# Editing a minibinder against a Tepidiphilus cAMP-binding domain

The target is a cAMP-binding domain from Tepidiphilus, of the kind found in CRP or in regulatory subunits of cAMP-dependent protein kinases.

Target sequence: MACETPLTERRLGKRGQALVVAGESGPAWRVVEGIVRLDLPVPFGEEPGEEHFVGIAWGGDLIGAEALMFGRYGYTATAVTPVLLEGWSQVAAKEPAALLYARFEHRMGEVLRLRAGKAPERIARLFELAQSVGAEPLRLRLRDIAAITGLRIETVSRTLKAMEAGGLS

Starting binder sequence: MRRRLSAEERAAIDAEIEAVLARMDELARRARERLEEEYRRGGDHVAAIQRAKRELRGEIEYLNYLLELRAR

Folding the sequences together gives this model.
């Protein structure tokens, strides 16, 4: 079955693949499986830096909801894990674009909370969120944990070791 | 509190939700026009998106509050 059927388009994304690009137009997508990172737009030909990171989307979340409101993607979405996306069908959508966008922005605010507090607390909250949507926390890469929590990779590594050992310093 | 909403309370919250959504649609319509103009001129459409987000921020916060109330 071709993914281009009119009812629902499904799309696989490999780790590191750009799924939607800020500034382009296109549909909203529902994340069926996996974790997606969202970054503010960057100049053509450049990669997002730490200051561009705005959040993540995972199982059940909608990416690209801002395109429903503004006609263009406001964020670049990149796969953190392998992902499965499902196109948001205009026929199946029964909710106003404003409501979908508000949910998306609210989710973004919650992820920014993952960047407050001490390193173990940030990582624990990220792991809890991953578990809540069926993702395995231990399969997250240190660099993605670092990007999401706002910690340096070295800090993530040391913190994970301390948490596993039950150690206190 | 743990009490459930009355039918009257639900209706009032639903009316507020509809009003917020209408205001957001209007703000988005204006923002879309500005964004298209910036895009055509080769202007800073990134900044235009960020302005649109700021304009909607208060309404989004209020909408999420109403949705939380409605779920009770």
């Amino acid at each position: 079955m071709a993914c281009e059927t009119p009812l629902t388009e499904r799309r696989l994304g490999k780790r590191g693949q750009a799924l939607v690009v800020a500034g382009e137009s296109g549909p909203a997508w529902r994340v069926v499986e996996g974790i997606v990172r969202l970054d503010l737009p960057v100049p053509f030909g450049e990669e997002p830096g730490e200051e561009h990171f705005v959040g993540i989307a995972w199982g059940g979340d909608l990416i690209g909801a801002e395109a429903l409101m503004f006609g263009r993607y406001g964020y670049t979405a990149t796969a953190v894990t392998p992902v499965l996306l499902e196109g948001w069908s205009q026929v199946a959508a029964k909710e106003p674009a404003a409501l979908l966008y508000a949910r998306f922005e609210h989710r973004m605010g919650e992820v920014l909370r993952l960047r407050a507090g001490k390193a173990p607390e940030r990582i624990a909250r990220l792991f809890e969120l991953a578990q809540s949507v069926g993702a395995e926390p231990l399969r997250l890469r240190l660099r993605d944990i670092a990007a999401i929590t706002g910690l340096r990779i070295e800090t993530v590594s040391r913190t994970l070791k301390a948490m596993e050992a039950g150690g206190l310093s | 509190m743990r009490r459930r909403l009355s039918a009257e309370e639900r209706a009032a919250i639903d009316a507020e939700i509809e009003a917020v959504l209408a205001r957001m649609d209007e703000l988005a319509r204006r923002a879309r026009e500005r964004l298209e103009e910036e895009y055509r001129r080769g202007g800073d459409h990134v900044a235009a998106i960020q302005r649109a987000k700021r304009e909607l921020r208060g309404e989004i916060e209020y909408l999420n509050y109403l949705l939380e109330l409605r779920a009770r």

All structures and binding changes here are computed predictions, and none is confirmed by measurement.

## 1. A31R

The predicted effect of A31R on binding is strongly detrimental. In the starting design, A31 on the binder's first helix rests against the target's F70. With arginine there, the model cannot place the binder with confidence, so there are no new contacts to read. A likely explanation is that a long, charged side chain does not fit where a methyl group meets an aromatic ring. The starting design remains the current lead.

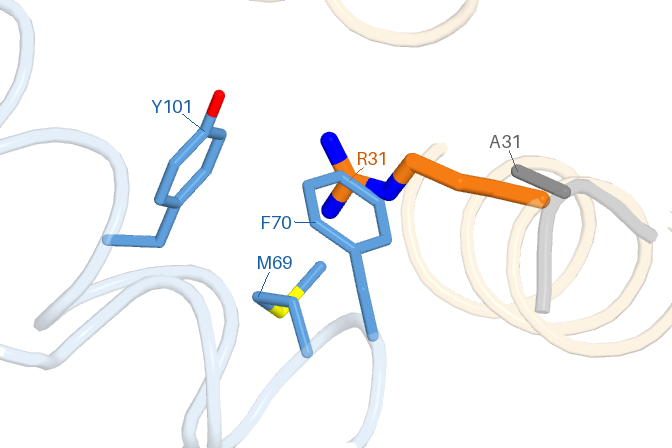
A31R laid onto the starting design's pose near the target's M69, F70 and Y101, with the old side chain in gray, the new one in orange and target residues in blue. Throughout, dashed lines are the polar contacts of just the one model drawn; the description keeps to bonds found in a majority of the models.

## 2. L63E

The L63E variant is predicted to bind less strongly than the current lead. L63, on the binder's second helix, only grazes the target's L99 and A102, and glutamate does the same. The binder's N64 gains a hydrogen bond to the target's H106, yet the design still falls behind. The contacts do not explain the loss, though a carboxylate beside two nonpolar side chains may pay a cost for shedding water. The edit is dropped.

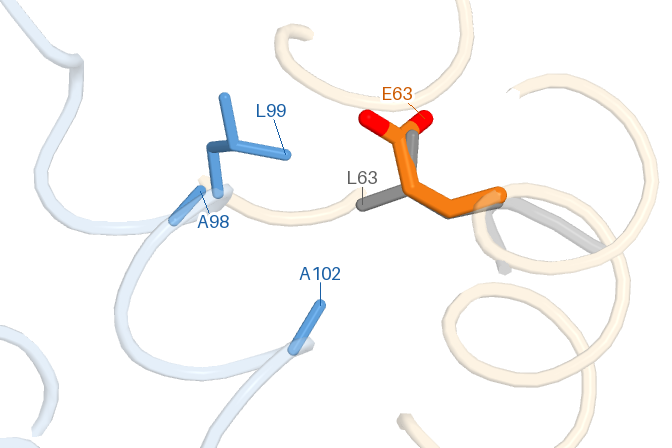
L63E beside the target's A98, L99 and A102.

## 3. A28R+K53R

A28R+K53R is evaluated for its effect on binding, and the computed call is strongly unfavorable. Before the edits, A28 on the first helix lies against the target's M69 and F70, while K53 on the second helix contacts the target's Y75 and forms a hydrogen bond with it. The variant has no reliable docked arrangement.

Replacing alanine with arginine adds bulk and charge at a nonpolar contact, whereas replacing lysine keeps the charge and much of the reach. That makes A28R the likelier cause, but this design cannot separate the two. The current lead is unchanged.

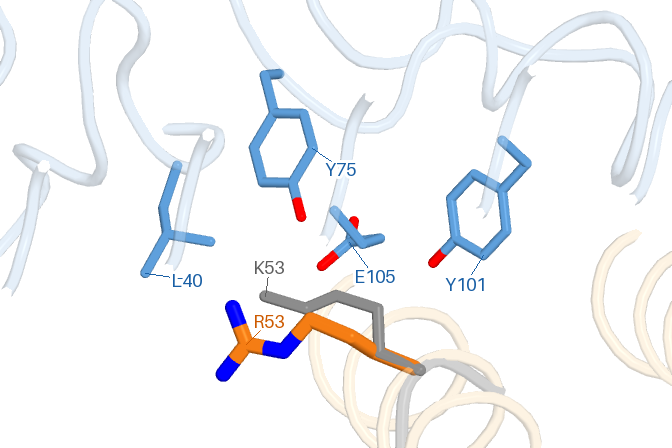
K53R laid onto the starting design's pose, with the target's L40, Y75, Y101 and E105.

## 4. N64T

Status of N64T: predicted affinity is retained from the current lead. N64 on the second helix sits against the target's H106, and threonine keeps that contact. Both side chains are small and polar, and either seems adequate next to the histidine in this design. With nothing gained, N64 stays.

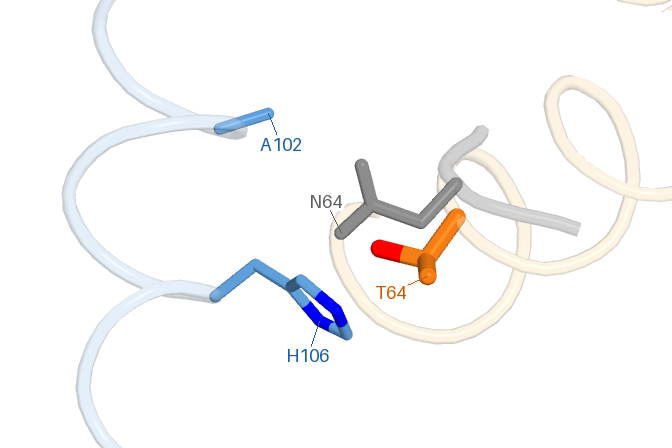
N64T next to the target's A102 and H106.

## 5. V46I

If V46I is tested, it is expected to come out level with the current lead. V46 on the second helix touches P41 in a target loop. Isoleucine, one carbon larger, keeps that contact and also reaches the target's A22. The extra nonpolar contact is apparently too minor to matter, and the edit is not carried forward.

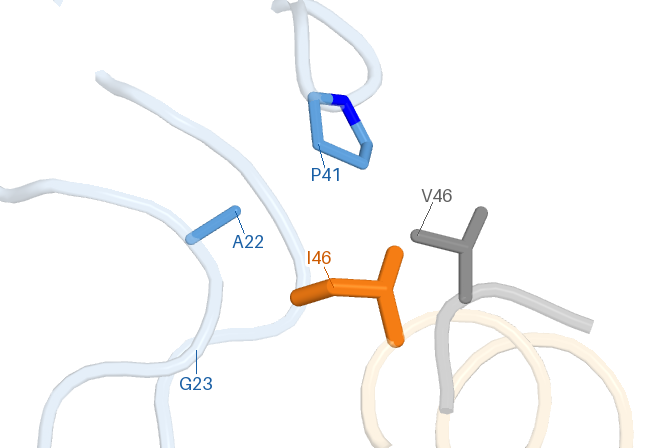
V46I among the target's A22, G23 and P41.

## 6. L35A+L63E

The modelled effect of L35A+L63E on binding is detrimental. L35 on the first helix brushes the target's F70, while alanine has no lasting contact with the target. E63 again skims the target's L99 and A102, as leucine does. Elsewhere, the binder's K53 picks up the target's Y101, but the binder's L56 loses that residue and its I49 loses the target's G74.

L63E is already unfavorable alone, so it could account for the decline, and the cost of shortening L35 remains uncertain. Neither edit is kept.

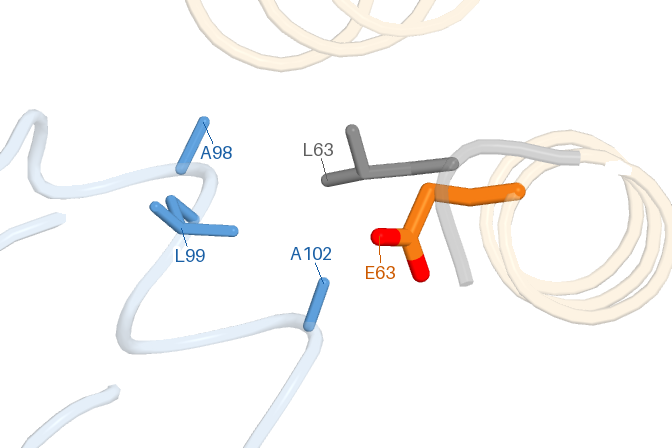
L63E in the double variant, with the target's A98, L99 and A102.

## 7. R32F

The R32F variant is predicted to bind far less strongly than the current lead. R32 on the first helix lies against the target's F70 and donates a hydrogen bond to the backbone of the target's M69. With phenylalanine, the prediction settles on no trustworthy complex.

An aromatic ring might seem a good partner for F70, but it cannot donate that hydrogen bond and is less flexible than arginine. The lost backbone anchor, a poor fit for the ring, or both may be responsible. R32 stays.

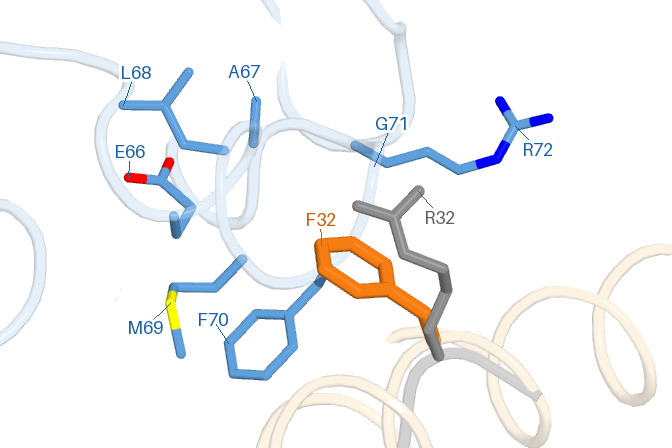
R32F laid onto the starting design's pose, beside target residues E66 through R72.

## 8. I60T

I60T is evaluated against the current lead, and the predicted call on binding is favorable. I60 on the second helix contacts Y101, A102 and E105 on a target helix. Threonine gives up Y101 and keeps the other two. One turn along the binder, L63 now settles against the target's A102, and N64 both touches A102 and forms a hydrogen bond to its backbone.

The smaller side chain may let the two helices sit closer, and its hydroxyl may be a better neighbor for the charged E105. The benefit seems to come at least partly through nearby residues. The I60T design becomes the current lead.

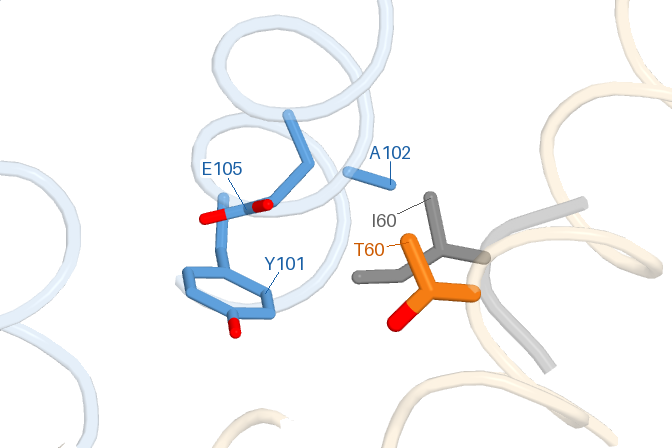
I60T facing the target's Y101, A102 and E105.

## 9. L56M

Status of L56M: computed affinity matches that of the current lead. L56 on the second helix nestles against the target's F70 and Y101, and methionine meets the same rings. This aromatic patch appears to accept either hydrophobic side chain, with no advantage from methionine's flexibility. L56 is retained.

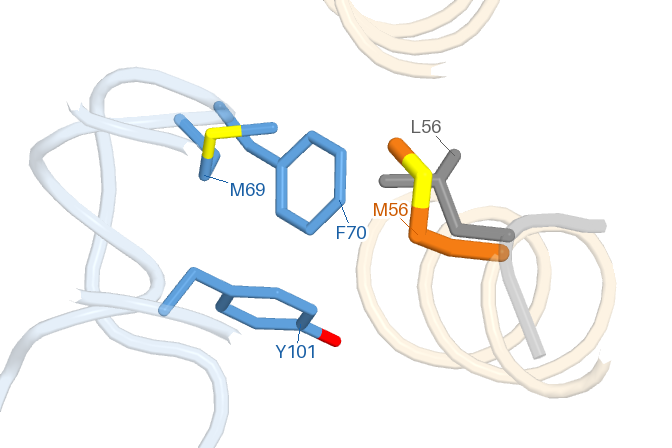
L56M with the target's M69, F70 and Y101.

## 10. Q50H

If Q50H is tested, it is predicted to come out ahead of the current lead. Q50 on the second helix forms a hydrogen bond to the backbone of the target's G74. Histidine preserves the bond and adds close contact with the target's L40, G74 and Y75.

The imidazole ring probably suits these loops because it offers a polar group to the backbone and a flat surface to the neighboring side chains. The edit is carried forward, and the current lead is now I60T+Q50H.

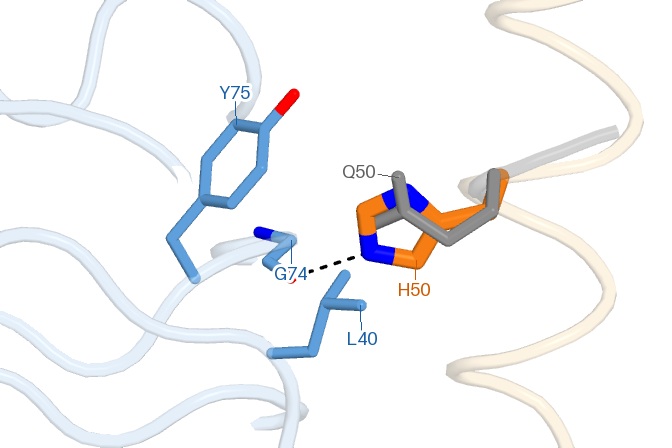
Q50H beside the target's L40, G74 and Y75.

## 11. L35I+K53R

The predicted effect of L35I+K53R on binding is favorable. On the first helix, L35 only brushes the target's F70 and R72, whereas isoleucine sits firmly against F70. On the second helix, K53 in the current lead contacts the target's Y75 and forms a salt bridge with the target's E105. Arginine keeps both, adds a hydrogen bond to Y75 and extends to the target's F70 and Y101. Elsewhere, the binder's M24 gains the target's M69, and the binder's A28 loses F70.

Arginine's flat, charged end is well suited to a site lined with aromatic rings and a carboxylate, and isoleucine's branching may present more surface to F70. Neither edit is tested alone, so the credit belongs to the pair. The result also points toward A28R as the problem in design 3, although the surrounding sequence has changed since then. Both edits join the current lead.

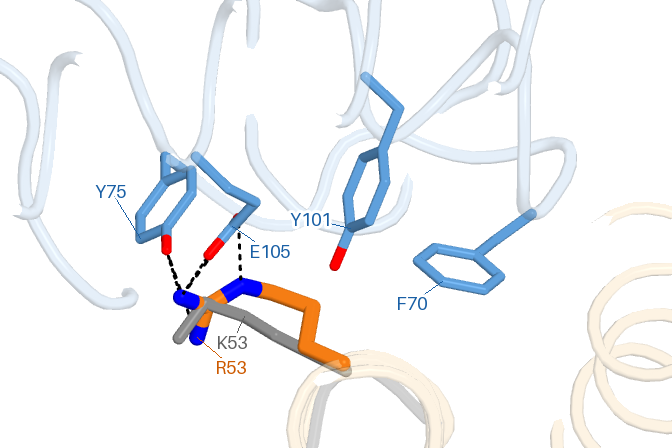
K53R among the target's F70, Y75, Y101 and E105.

## 12. E38A

The E38A variant is expected to bind about as strongly as the current lead. Position 38 on the first helix has no persistent contact with the target as either glutamate or alanine, which probably explains the tolerance. The binder's H50 loses the target's L40 and its R53 loses the target's Y101, without a clear penalty. The edit is not adopted.

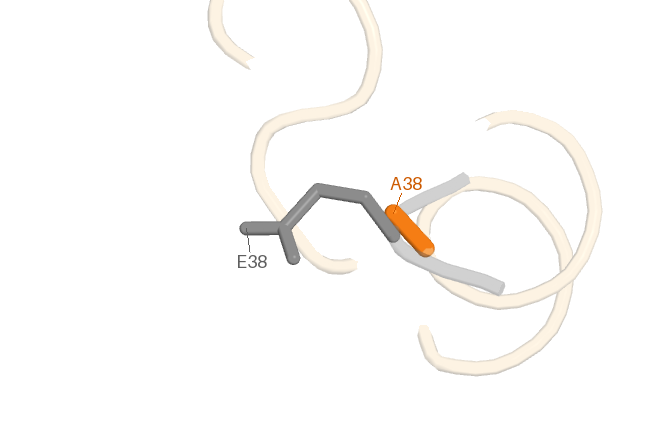
E38A, with no target residue close enough to be drawn.

## 13. I49V

I49V is evaluated for its effect on binding, and the modelled call is neutral. I49 on the second helix touches the target's R72 and G74, and the shorter valine keeps only G74. The binder's A28, I35 and L63 gain contact with the target's F70, R72 and L99, respectively, while its M24 loses the target's M69. These small rearrangements may offset one another. I49 stays.

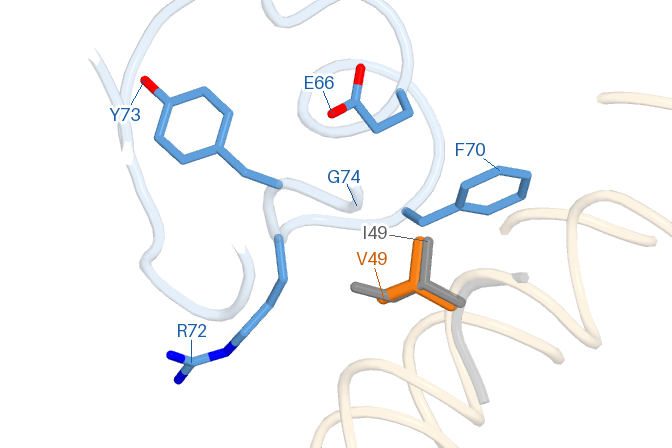
I49V near the target's E66, F70, R72, Y73 and G74.

## 14. E68D

Status of E68D: predicted affinity is essentially unchanged from the current lead. E68, near the end of the second helix, makes no sustained contact with the target. Aspartate forms a salt bridge with the target's R103, while the binder's M24 loses the target's M69. A charge pair at the edge of an interface competes with water, which may be why this one brings no net benefit. The edit is left out.

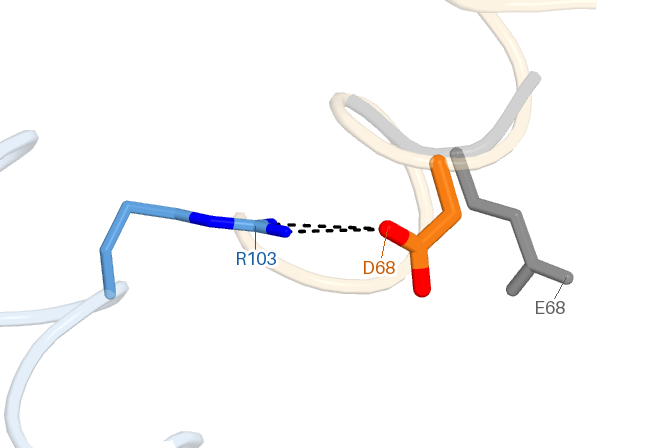
D68, from the E68D edit, beside the target's R103.

## 15. L21V

If L21V is tested, it is expected to finish even with the current lead. L21 on the first helix lies against the target's A98 and L99. Valine keeps both and also meets the target's P96, while the binder's A28 and L63 gain the target's F70 and L99, respectively. This nonpolar patch seems to accommodate either side chain, and the longer list of contacts does not improve the prediction. L21 is kept.

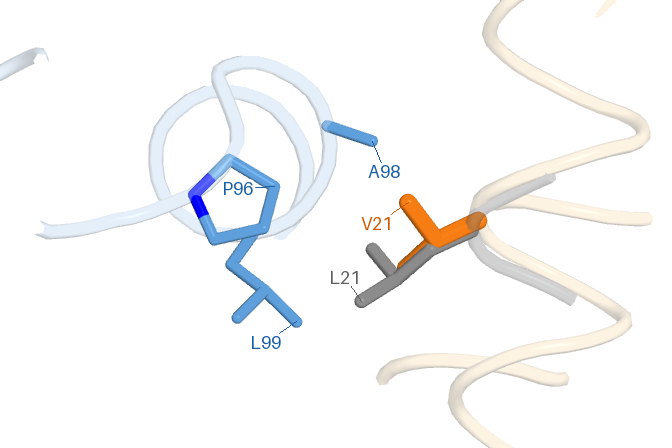
L21V against the target's P96, A98 and L99.

## The best design and what the target favors

The best design is design 11, which carries L35I+Q50H+K53R+I60T. It has a confidently modelled interface and is predicted to bind much more strongly than the starting design.

Final binder sequence: MRRRLSAEERAAIDAEIEAVLARMDELARRARERIEEEYRRGGDHVAAIHRARRELRGETEYLNYLLELRAR

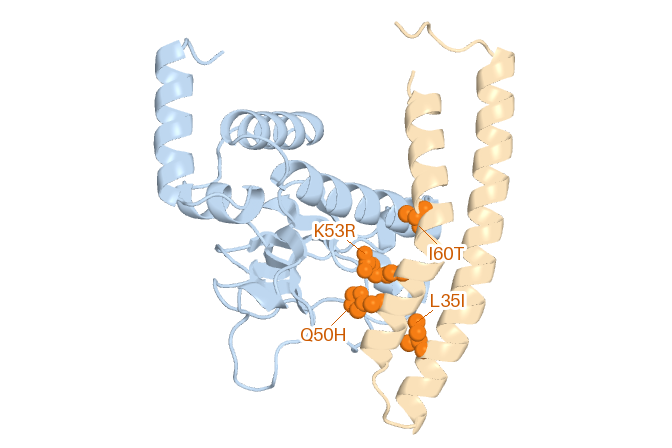
The whole final complex, with the target in pale blue, the binder in pale orange and the side chains that differ from the start as orange spheres.

The predictions favor a close fit around the target's M69 and F70. On the binder, that means alanine at 31 and probably at 28, arginine at 32 to bond with the M69 backbone, and a hydrophobic side chain at 56, where leucine and methionine serve equally. Isoleucine at 35 and arginine at 53 are favored together, the first resting on F70 and the second joining the target's aromatic residues to E105. At the target's G74 and Y75, the preference is for histidine at binder position 50, which combines a backbone hydrogen bond with ring contacts.

Along the target helix from A98 to H106, the predictions favor the small, polar threonine at binder position 60 and nonpolar side chains at 21 and 63, with N64 bonding to the target's A102 backbone. Conservative swaps at binder positions 21, 46, 49, 64 and 68 make little difference, even when they add contacts, and so does removing the charge at 38. The changes to avoid, on these predictions, are a bulky charged residue at 31 and probably at 28, phenylalanine in place of R32, and an acidic side chain at 63.